# Recognition of threonylcarbamoyl-AMP synthase by a minibinder

The target is threonylcarbamoyl-AMP synthase from Bacillota.

Target sequence: MKYRHYAPKAPVTVVRGEPEKTAEYIKDRLGKNTGIICFEEFADMFPGHAVESIGRSDDKETQARRVFDALRSFDSKDVTEIFAQCPDETGIGFATANRLKKAAGFHIIDLEI

Starting binder sequence: NPKEESEYELNERENYRNNLRILREFLQELRRSSGSGGSDEWIDFLEEFYEDALEELEEEEEQ

Structure prediction before any mutation:
Amino acid sequence: MKYRHYAPKAPVTVVRGEPEKTAEYIKDRLGKNTGIICFEEFADMFPGHAVESIGRSDDKETQARRVFDALRSFDSKDVTEIFAQCPDETGIGFATANRLKKAAGFHIIDLEI
Amino acid sequence: NPKEESEYELNERENYRNNLRILREFLQELRRSSGSGGSDEWIDFLEEFYEDALEELEEEEEQ
Repeated sequence: MKYRHYAPKAPVTVVRGEPEKTAEYIKDRLGKNTGIICFEEFADMFPGHAVESIGRSDDKETQARRVFDALRSFDSKDVTEIFAQCPDETGIGFATANRLKKAAGFHIIDLEI
Repeated sequence: NPKEESEYELNERENYRNNLRILREFLQELRRSSGSGGSDEWIDFLEEFYEDALEELEEEEEQ
């Protein structure tokens, strides 16, 4: 049986890097109807925008639990683009990050280059 | 087919194995603690991701 893959209607961009740097990158690129998937520590940085928290940056279990609902939530909102902070890509985060990258069609901004 | 892997390539393979081991241990713990409740979509995702990633690793090691 084929796996169902959720991809939001709006294009997703994944931003890799240190959490504070990726949050600042997204803040500097907000459009009028930008949605944000972010770590809990940064949820207050985006007033006036649709924000979905996936938990603390060091809480890989919560991130895995929430990533699907966070992605799906934007289909009911009038967003024209989505930026997502990338989880740490080790252990459980290896899978969670891969899910986000698939949703983004591998459109990734890498701040660590 | 002689293989001379760089130190960089060996480290990447070890990281991949370590990630899969950590994920496997997490899924085992999750199943042990969850009881008889229904399956959540995110758990199903992690299990299928693990199976696919493990199969890919095994295919590479056969070459």

Every structure and binding outcome described here comes from computation, not from experiment.

## Helix 2 and the target's N-terminal loop

The variant E48D/A53L is predicted to be severely damaging relative to the starting design. Both positions lie on binder helix 2, where E48 rests against target Y3 and A53 makes no lasting contact. The variant shortens the acid and enlarges the alanine, and no reliable bound arrangement emerges. Either change could be responsible, and the starting design is kept.

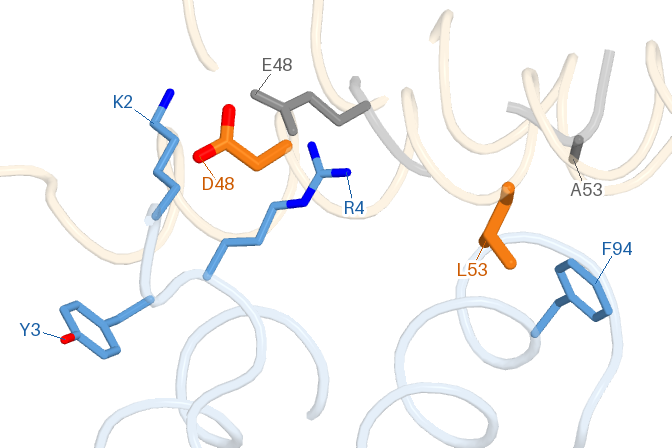
E48D/A53L near target K2, Y3, R4 and F94, with old side chains in gray, new ones in orange and target residues in blue. The close-ups each come from a single predicted structure, whose polar contacts are dashed; only those that persist from model to model count as bonds in the text.

E4N/N15Q/G38Q/E47Q is computed to be favorable and becomes the current lead. Positions 4 and 38 are in binder loops, 15 is on helix 1 and 47 on helix 2, and none holds a steady target contact before or after mutation. Elsewhere, binder E48 and D52 gain salt bridges to target R4. The benefit is presumably indirect and cannot be assigned to any one mutation.

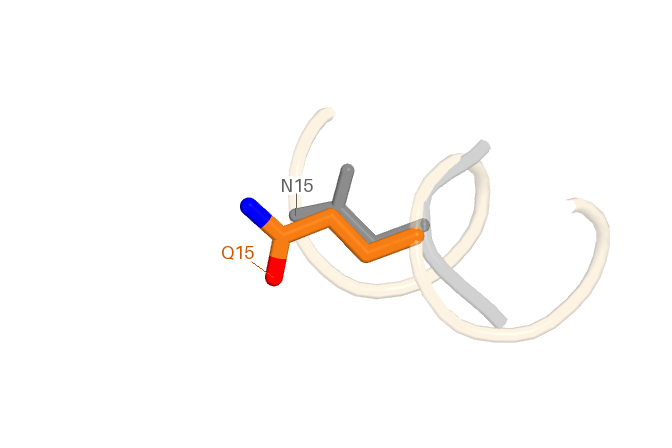
N15Q, with no target residue near enough to be drawn.

With F49I, predicted affinity is essentially unchanged. On helix 2, the phenylalanine lies against target F94, A95 and N98, and isoleucine retains only A95 and N98. Binder A53 now meets target F94 and binder L46 meets target A64, while binder F45 loses target A95 and binder E48 loses target R4. The gains and losses may offset each other, so a ring appears optional here. The mutation is not carried forward.

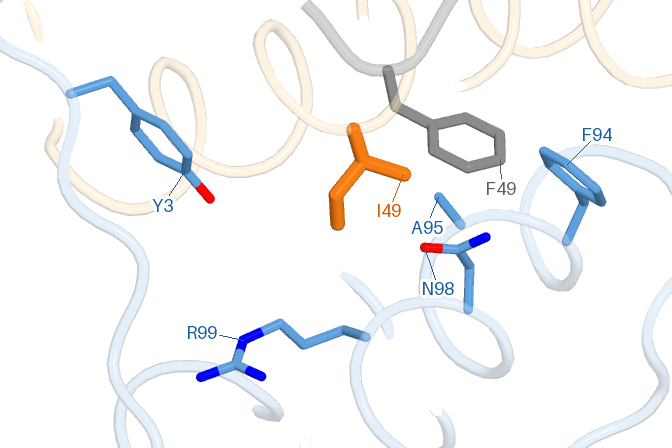
F49I beside target Y3, F94, A95, N98 and R99.

## Side chains facing the target's helices

L20H/F26M/E41G/F45M is expected to reduce affinity sharply. In the current lead, helix 1 places L20 at the edge of target F94 and F26 against target E61 and I92. Helix 2 supplies E41, which forms a salt bridge with target R72, and F45, which contacts target Y3, F68, A95 and R99. The variant removes two rings and a charge and puts a polar group in place of leucine. It has no dependable pose, and the causes cannot be separated.

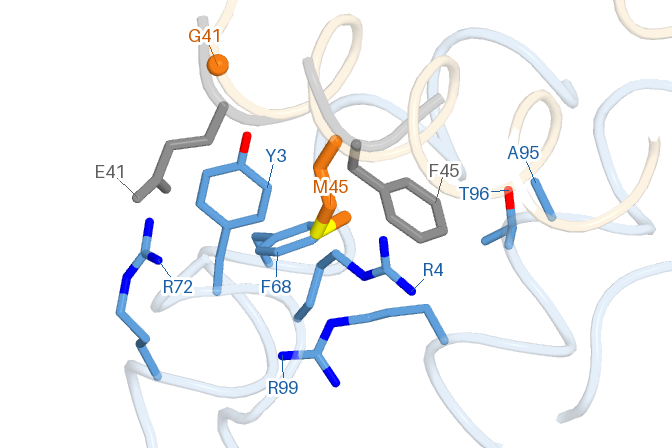
F45M and E41G overlaid on the earlier design's pose, near target Y3, F68, R72, A95 and R99.

A53L alone is computed to be strongly unfavorable. The alanine has no steady partner on the target, yet with leucine the complex is no longer modelled convincingly. The contacts do not explain this, although the extra bulk may be hard to accommodate among the present neighboring side chains. This mutation could account for the earlier E48D/A53L result by itself.

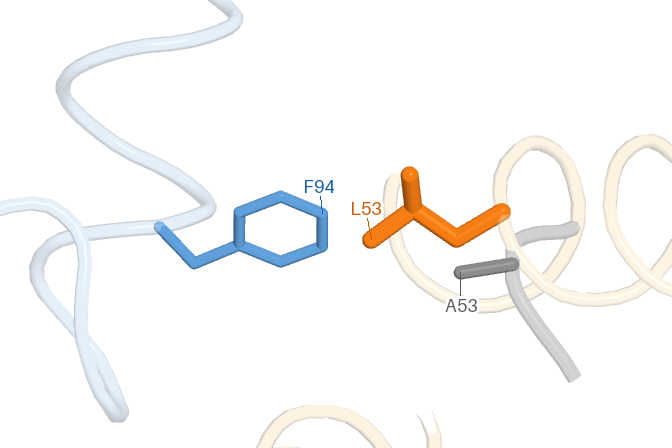
A53L next to target F94.

For F26M, predicted affinity is much lower. The helix 1 phenylalanine covers target I92 and E61, and methionine yields no well-defined complex. Both side chains are hydrophobic, so the difference probably lies in shape: a rigid ring offers a broad surface that a thin, flexible chain cannot reproduce.

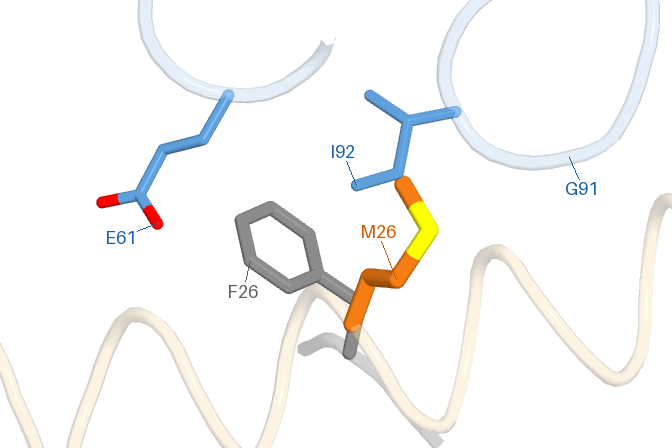
F26M overlaid on the earlier design's pose, with target E61, G91 and I92.

W42A/E48D is predicted to be highly damaging. The tryptophan on helix 2 lies across target A64 and R65, which alanine only grazes, and the shorter D48 loses the salt bridge to target R4. Binder D52 also lets go of R4, binder F45 leaves target A95, and binder E29 comes close to the like-charged target E61. A new contact between binder L46 and target A64 evidently does not compensate. Lost indole surface and shorter acidic reach are both plausible causes.

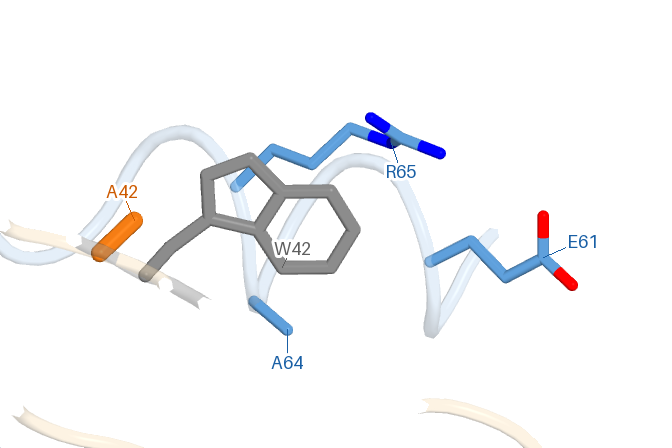
W42A facing target E61, A64 and R65.

D44N is predicted to be tolerated, without a gain, and is not adopted. Aspartate and its neutral amide both rest against target Y3, so this helix 2 contact does not appear to need a charge. The salt bridges from binder E48 and D52 to target R4 disappear at no evident cost, which casts doubt on them as the sole explanation for the current lead's advantage.

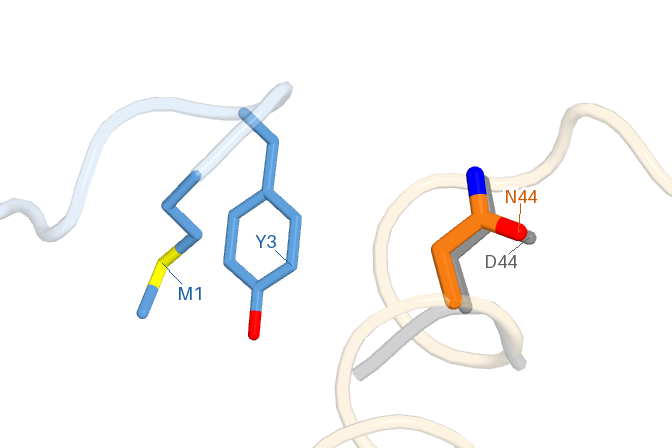
D44N near target M1 and Y3.

L46E is expected to reduce affinity greatly. The helix 2 leucine only brushes target A64 and A95, but the glutamate variant finds no reliable pose. A carboxylate among these methyl groups would probably lose water without gaining a partner, and it might also disturb packing between the binder's helices. A light contact does not mean that a position accepts any chemistry.

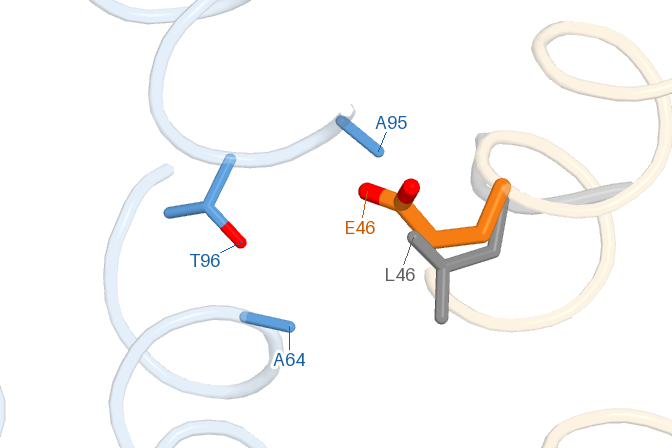
L46E overlaid on the earlier design's pose, with target A64, A95 and T96.

Predicted affinity is far lower for N19L/F45I/L46I/E48D. On helix 1, N19 contacts target T90 and F94 and hydrogen-bonds to the backbone of target G91, a bond that a leucine side chain cannot make. The other mutations reshape the hydrophobic face of helix 2 and shorten the acid that reaches target R4. No convincing complex remains, and no single mutation can be blamed.

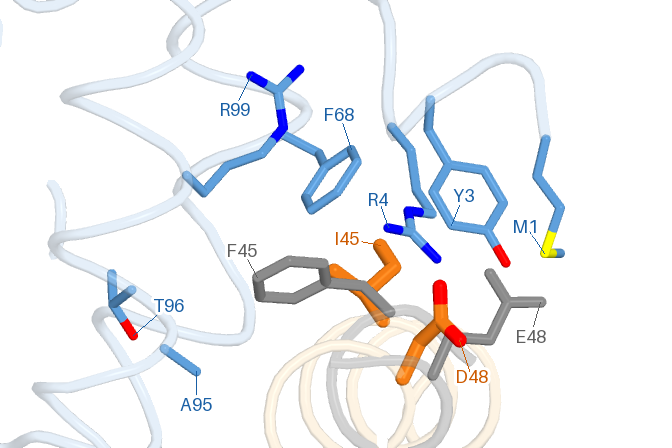
F45I and E48D overlaid on the earlier design's pose, near target Y3, R4, F68, A95 and R99.

L23V is computed to be unfavorable. The helix 1 leucine lightly touches target I92 and A95, whereas valine lightly touches G91 and I92. Valine is shorter and less suited to a helix, so it may fill this nonpolar space less well, though the small change in contacts leaves the cause uncertain.

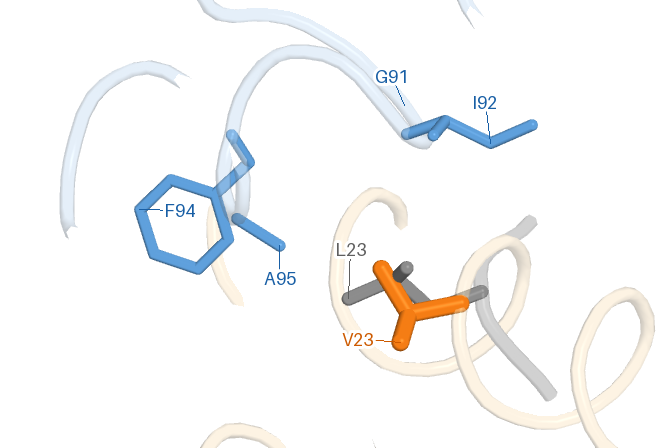
L23V among target G91, I92, F94 and A95.

## The hydrophobic and acidic faces of helix 2

F45I/A53L is predicted to be advantageous, and both mutations pass into the current lead. I45 keeps target Y3 and F68 but gives up A95 and R99. L53 reaches target F94, A95 and N98, where alanine had no steady contact, and binder F49 leaves F94. Binder E48 exchanges its salt bridge to target R4 for hydrogen bonds to the backbone of target K2 and Y3, and binder E41 gains a hydrogen bond to Y3.

Because A53L alone is computed to be strongly unfavorable in the same background, its effect depends on position 45. A smaller side chain there may let the helix settle so that the leucine fits. F45I is not examined alone, so its separate contribution is unknown.

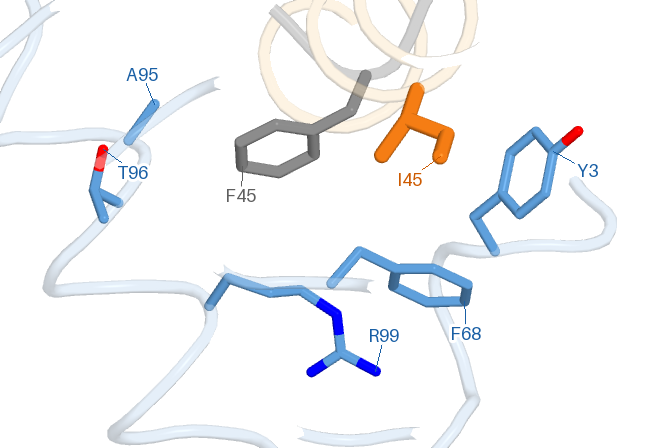
F45I with target Y3, F68, A95, T96 and R99.

I45M/E48K/E55D/E56D is computed to be very unfavorable. In the current lead, I45 meets target Y3 and F68, E48 binds the target's N-terminal backbone, and E55 and E56 form salt bridges with target R4 and K102, respectively. The variant lacks a credible pose. Lysine cannot accept the hydrogen bonds that glutamate can and may be repelled by the basic loop, while the aspartates may fall short of their partners. These effects cannot be told apart from that of the methionine.

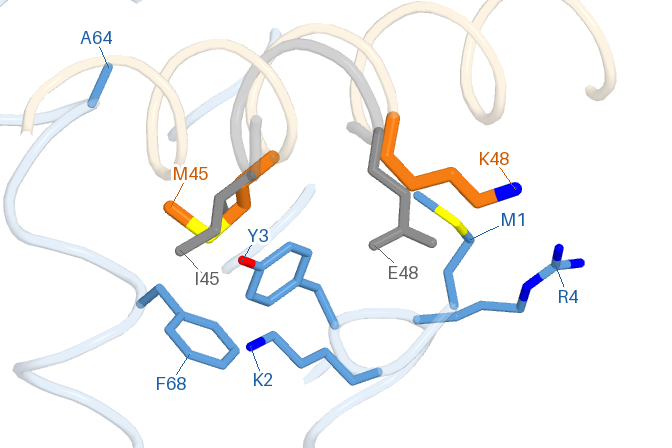
E48K and I45M near target M1, K2, Y3, R4, A64 and F68.

A large drop in predicted affinity accompanies I45V/D52S/E55D/E56L. Binder D52 pairs with target R4 and K102, so replacing it and E56 removes acids that serve these basic residues. The variant also shortens E55 and trims the side chain facing target Y3 and F68. No stable placement is found, which fits a need for charge complementarity, although the valine may contribute.

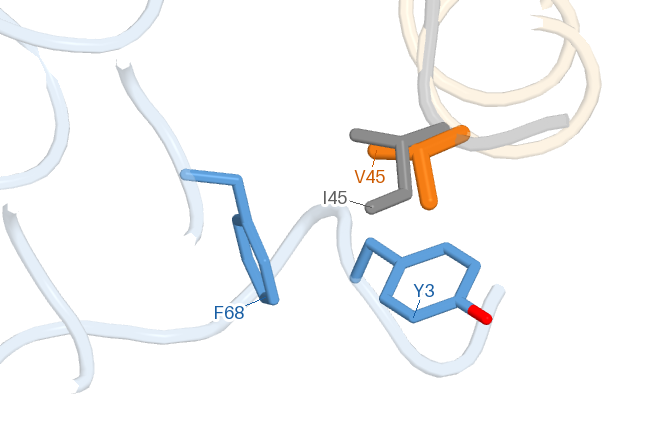
I45V overlaid on the earlier design's pose, beside target Y3 and F68.

E48L is expected to reduce affinity substantially. The glutamate lies along target M1, Y3 and R4 and hydrogen-bonds to the backbone of K2 and Y3. Leucine retains only the packing against Y3, and binder E41 loses its salt bridge to target R72. This single mutation suggests that the loop needs a polar partner for its exposed backbone, which a hydrocarbon of similar size cannot supply.

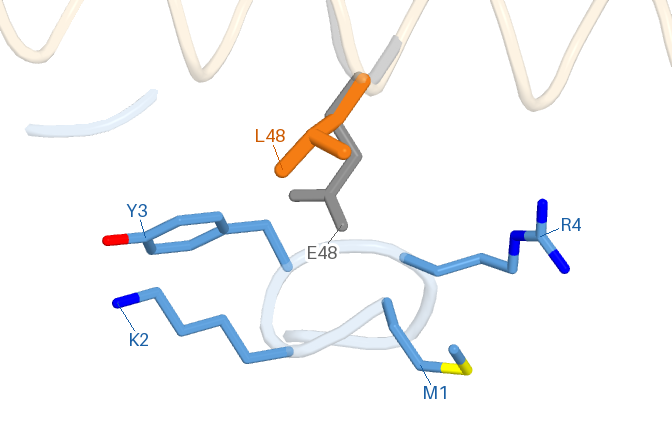
E48L alongside target M1, K2, Y3 and R4.

## The surface around target G91 and F94

Y16M/I22N is predicted to be severely damaging. On helix 1, Y16 rests against target F94 and I22 covers target G91. The variant gives up an aromatic pairing and puts a polar amide over the glycine, and it has no trustworthy pose. Either loss of nonpolar packing could be the cause.

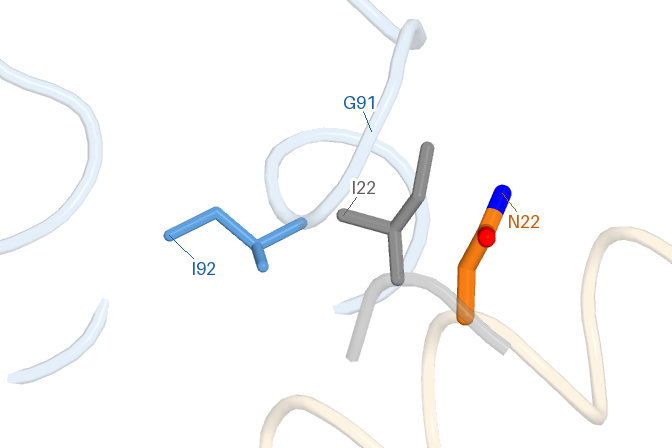
I22N near target G91 and I92.

F49G is expected to enhance affinity and becomes the current lead. In the design carrying I45 and L53, this helix 2 phenylalanine contacts target F68 and R99. Glycine makes no steady contact, but binder L23 now packs against target I92. Glycine usually destabilizes a helix, so the gain is not obvious from the contacts. With L53 already covering target F94, A95 and N98, removing the ring may relieve crowding and let helix 1 seat more closely.

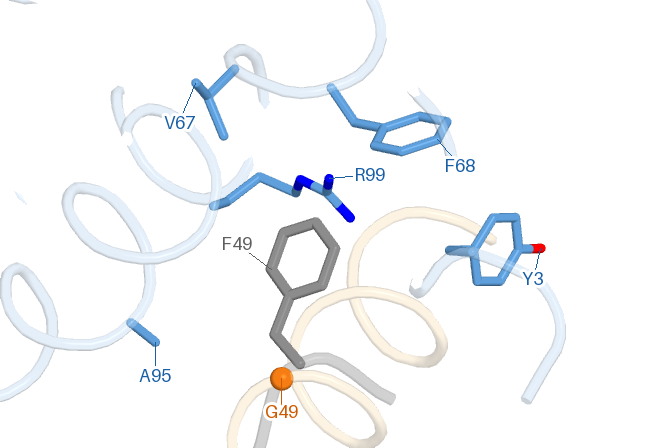
F49G with target Y3, V67, F68, A95 and R99.

With I22A, predicted affinity is lower. Alanine still touches target G91, and binder N19 gains a hydrogen bond to the backbone of target E89. Because glycine has no side chain, the binder must supply the bulk at this spot, and a methyl group probably buries too little surface. The added hydrogen bond does not appear to repay that loss.

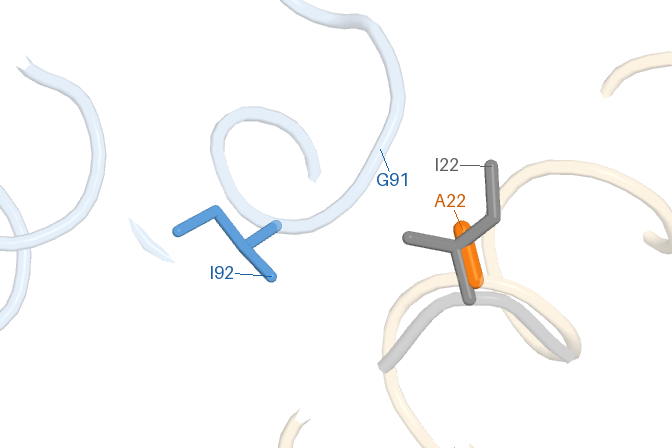
I22A beside target G91 and I92.

Y16H/D52N/L53A/E56K is computed to be strongly unfavorable. It alters binder Y16 and L53, which both pack against target F94, neutralizes the acid paired with target R4, and places a positive charge opposite target K102. No well-defined complex results, and the shares of lost packing and altered charge remain unresolved.

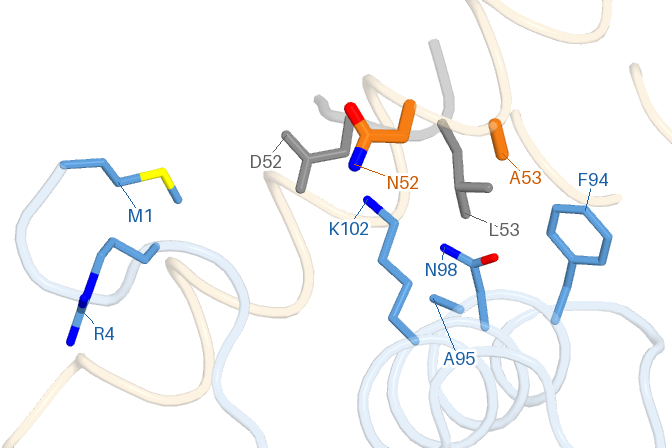
L53A and D52N near target R4, F94, A95, N98 and K102.

## What the target asks of a binder

The best design overall carries E4N/N15Q/G38Q/F45I/E47Q/F49G/A53L. Its predicted affinity is much higher than that of the starting design, and its interface is modelled with confidence.

Final binder sequence: NPKNESEYELNEREQYRNNLRILREFLQELRRSSGSGQSDEWIDILQEGYEDLLEELEEEEEQ

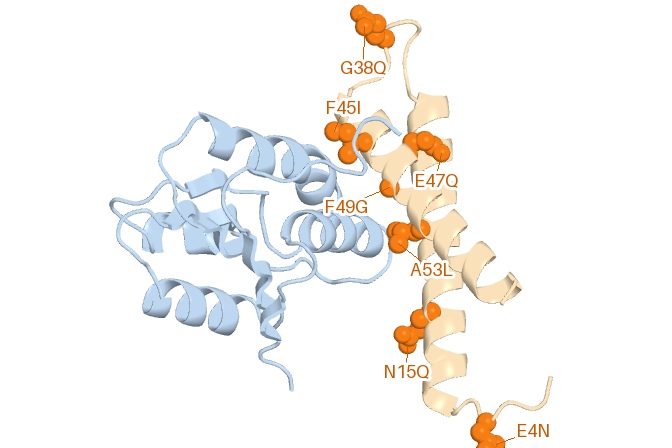
The whole final complex, with the target in pale blue, the binder in pale orange and side chains that differ from the start as orange spheres.

On binder helix 1, the predictions favor nonpolar cover for target G91, I92, F94 and A95. Single mutations support a bulky side chain at 22, leucine over valine at 23 and an aromatic ring at 26. Y16 and L20 pack against target F94, and N19 bonds to the backbone of target G91, but these residues are changed only in combinations.

On helix 2, the predictions favor a balanced distribution of bulk: isoleucine at 45 against target Y3 and F68, leucine at 53 against target F94, A95 and N98, and, with those in place, glycine at 49. Position 46 is best kept nonpolar. W42 covers target A64 and R65, though its importance is not isolated.

Among the polar positions, the clearest predicted preference is for glutamate at 48, bonded to the backbone of target K2, Y3 and R4. Acids at binder 41, 52, 55 and 56 complement target R72, R4 and K102, with less certain individual value.

The predictions argue against a charge at 46, leucine at 48, trimming the helix 1 side chains at 22, 23 and 26, and leucine at 53 while F45 remains.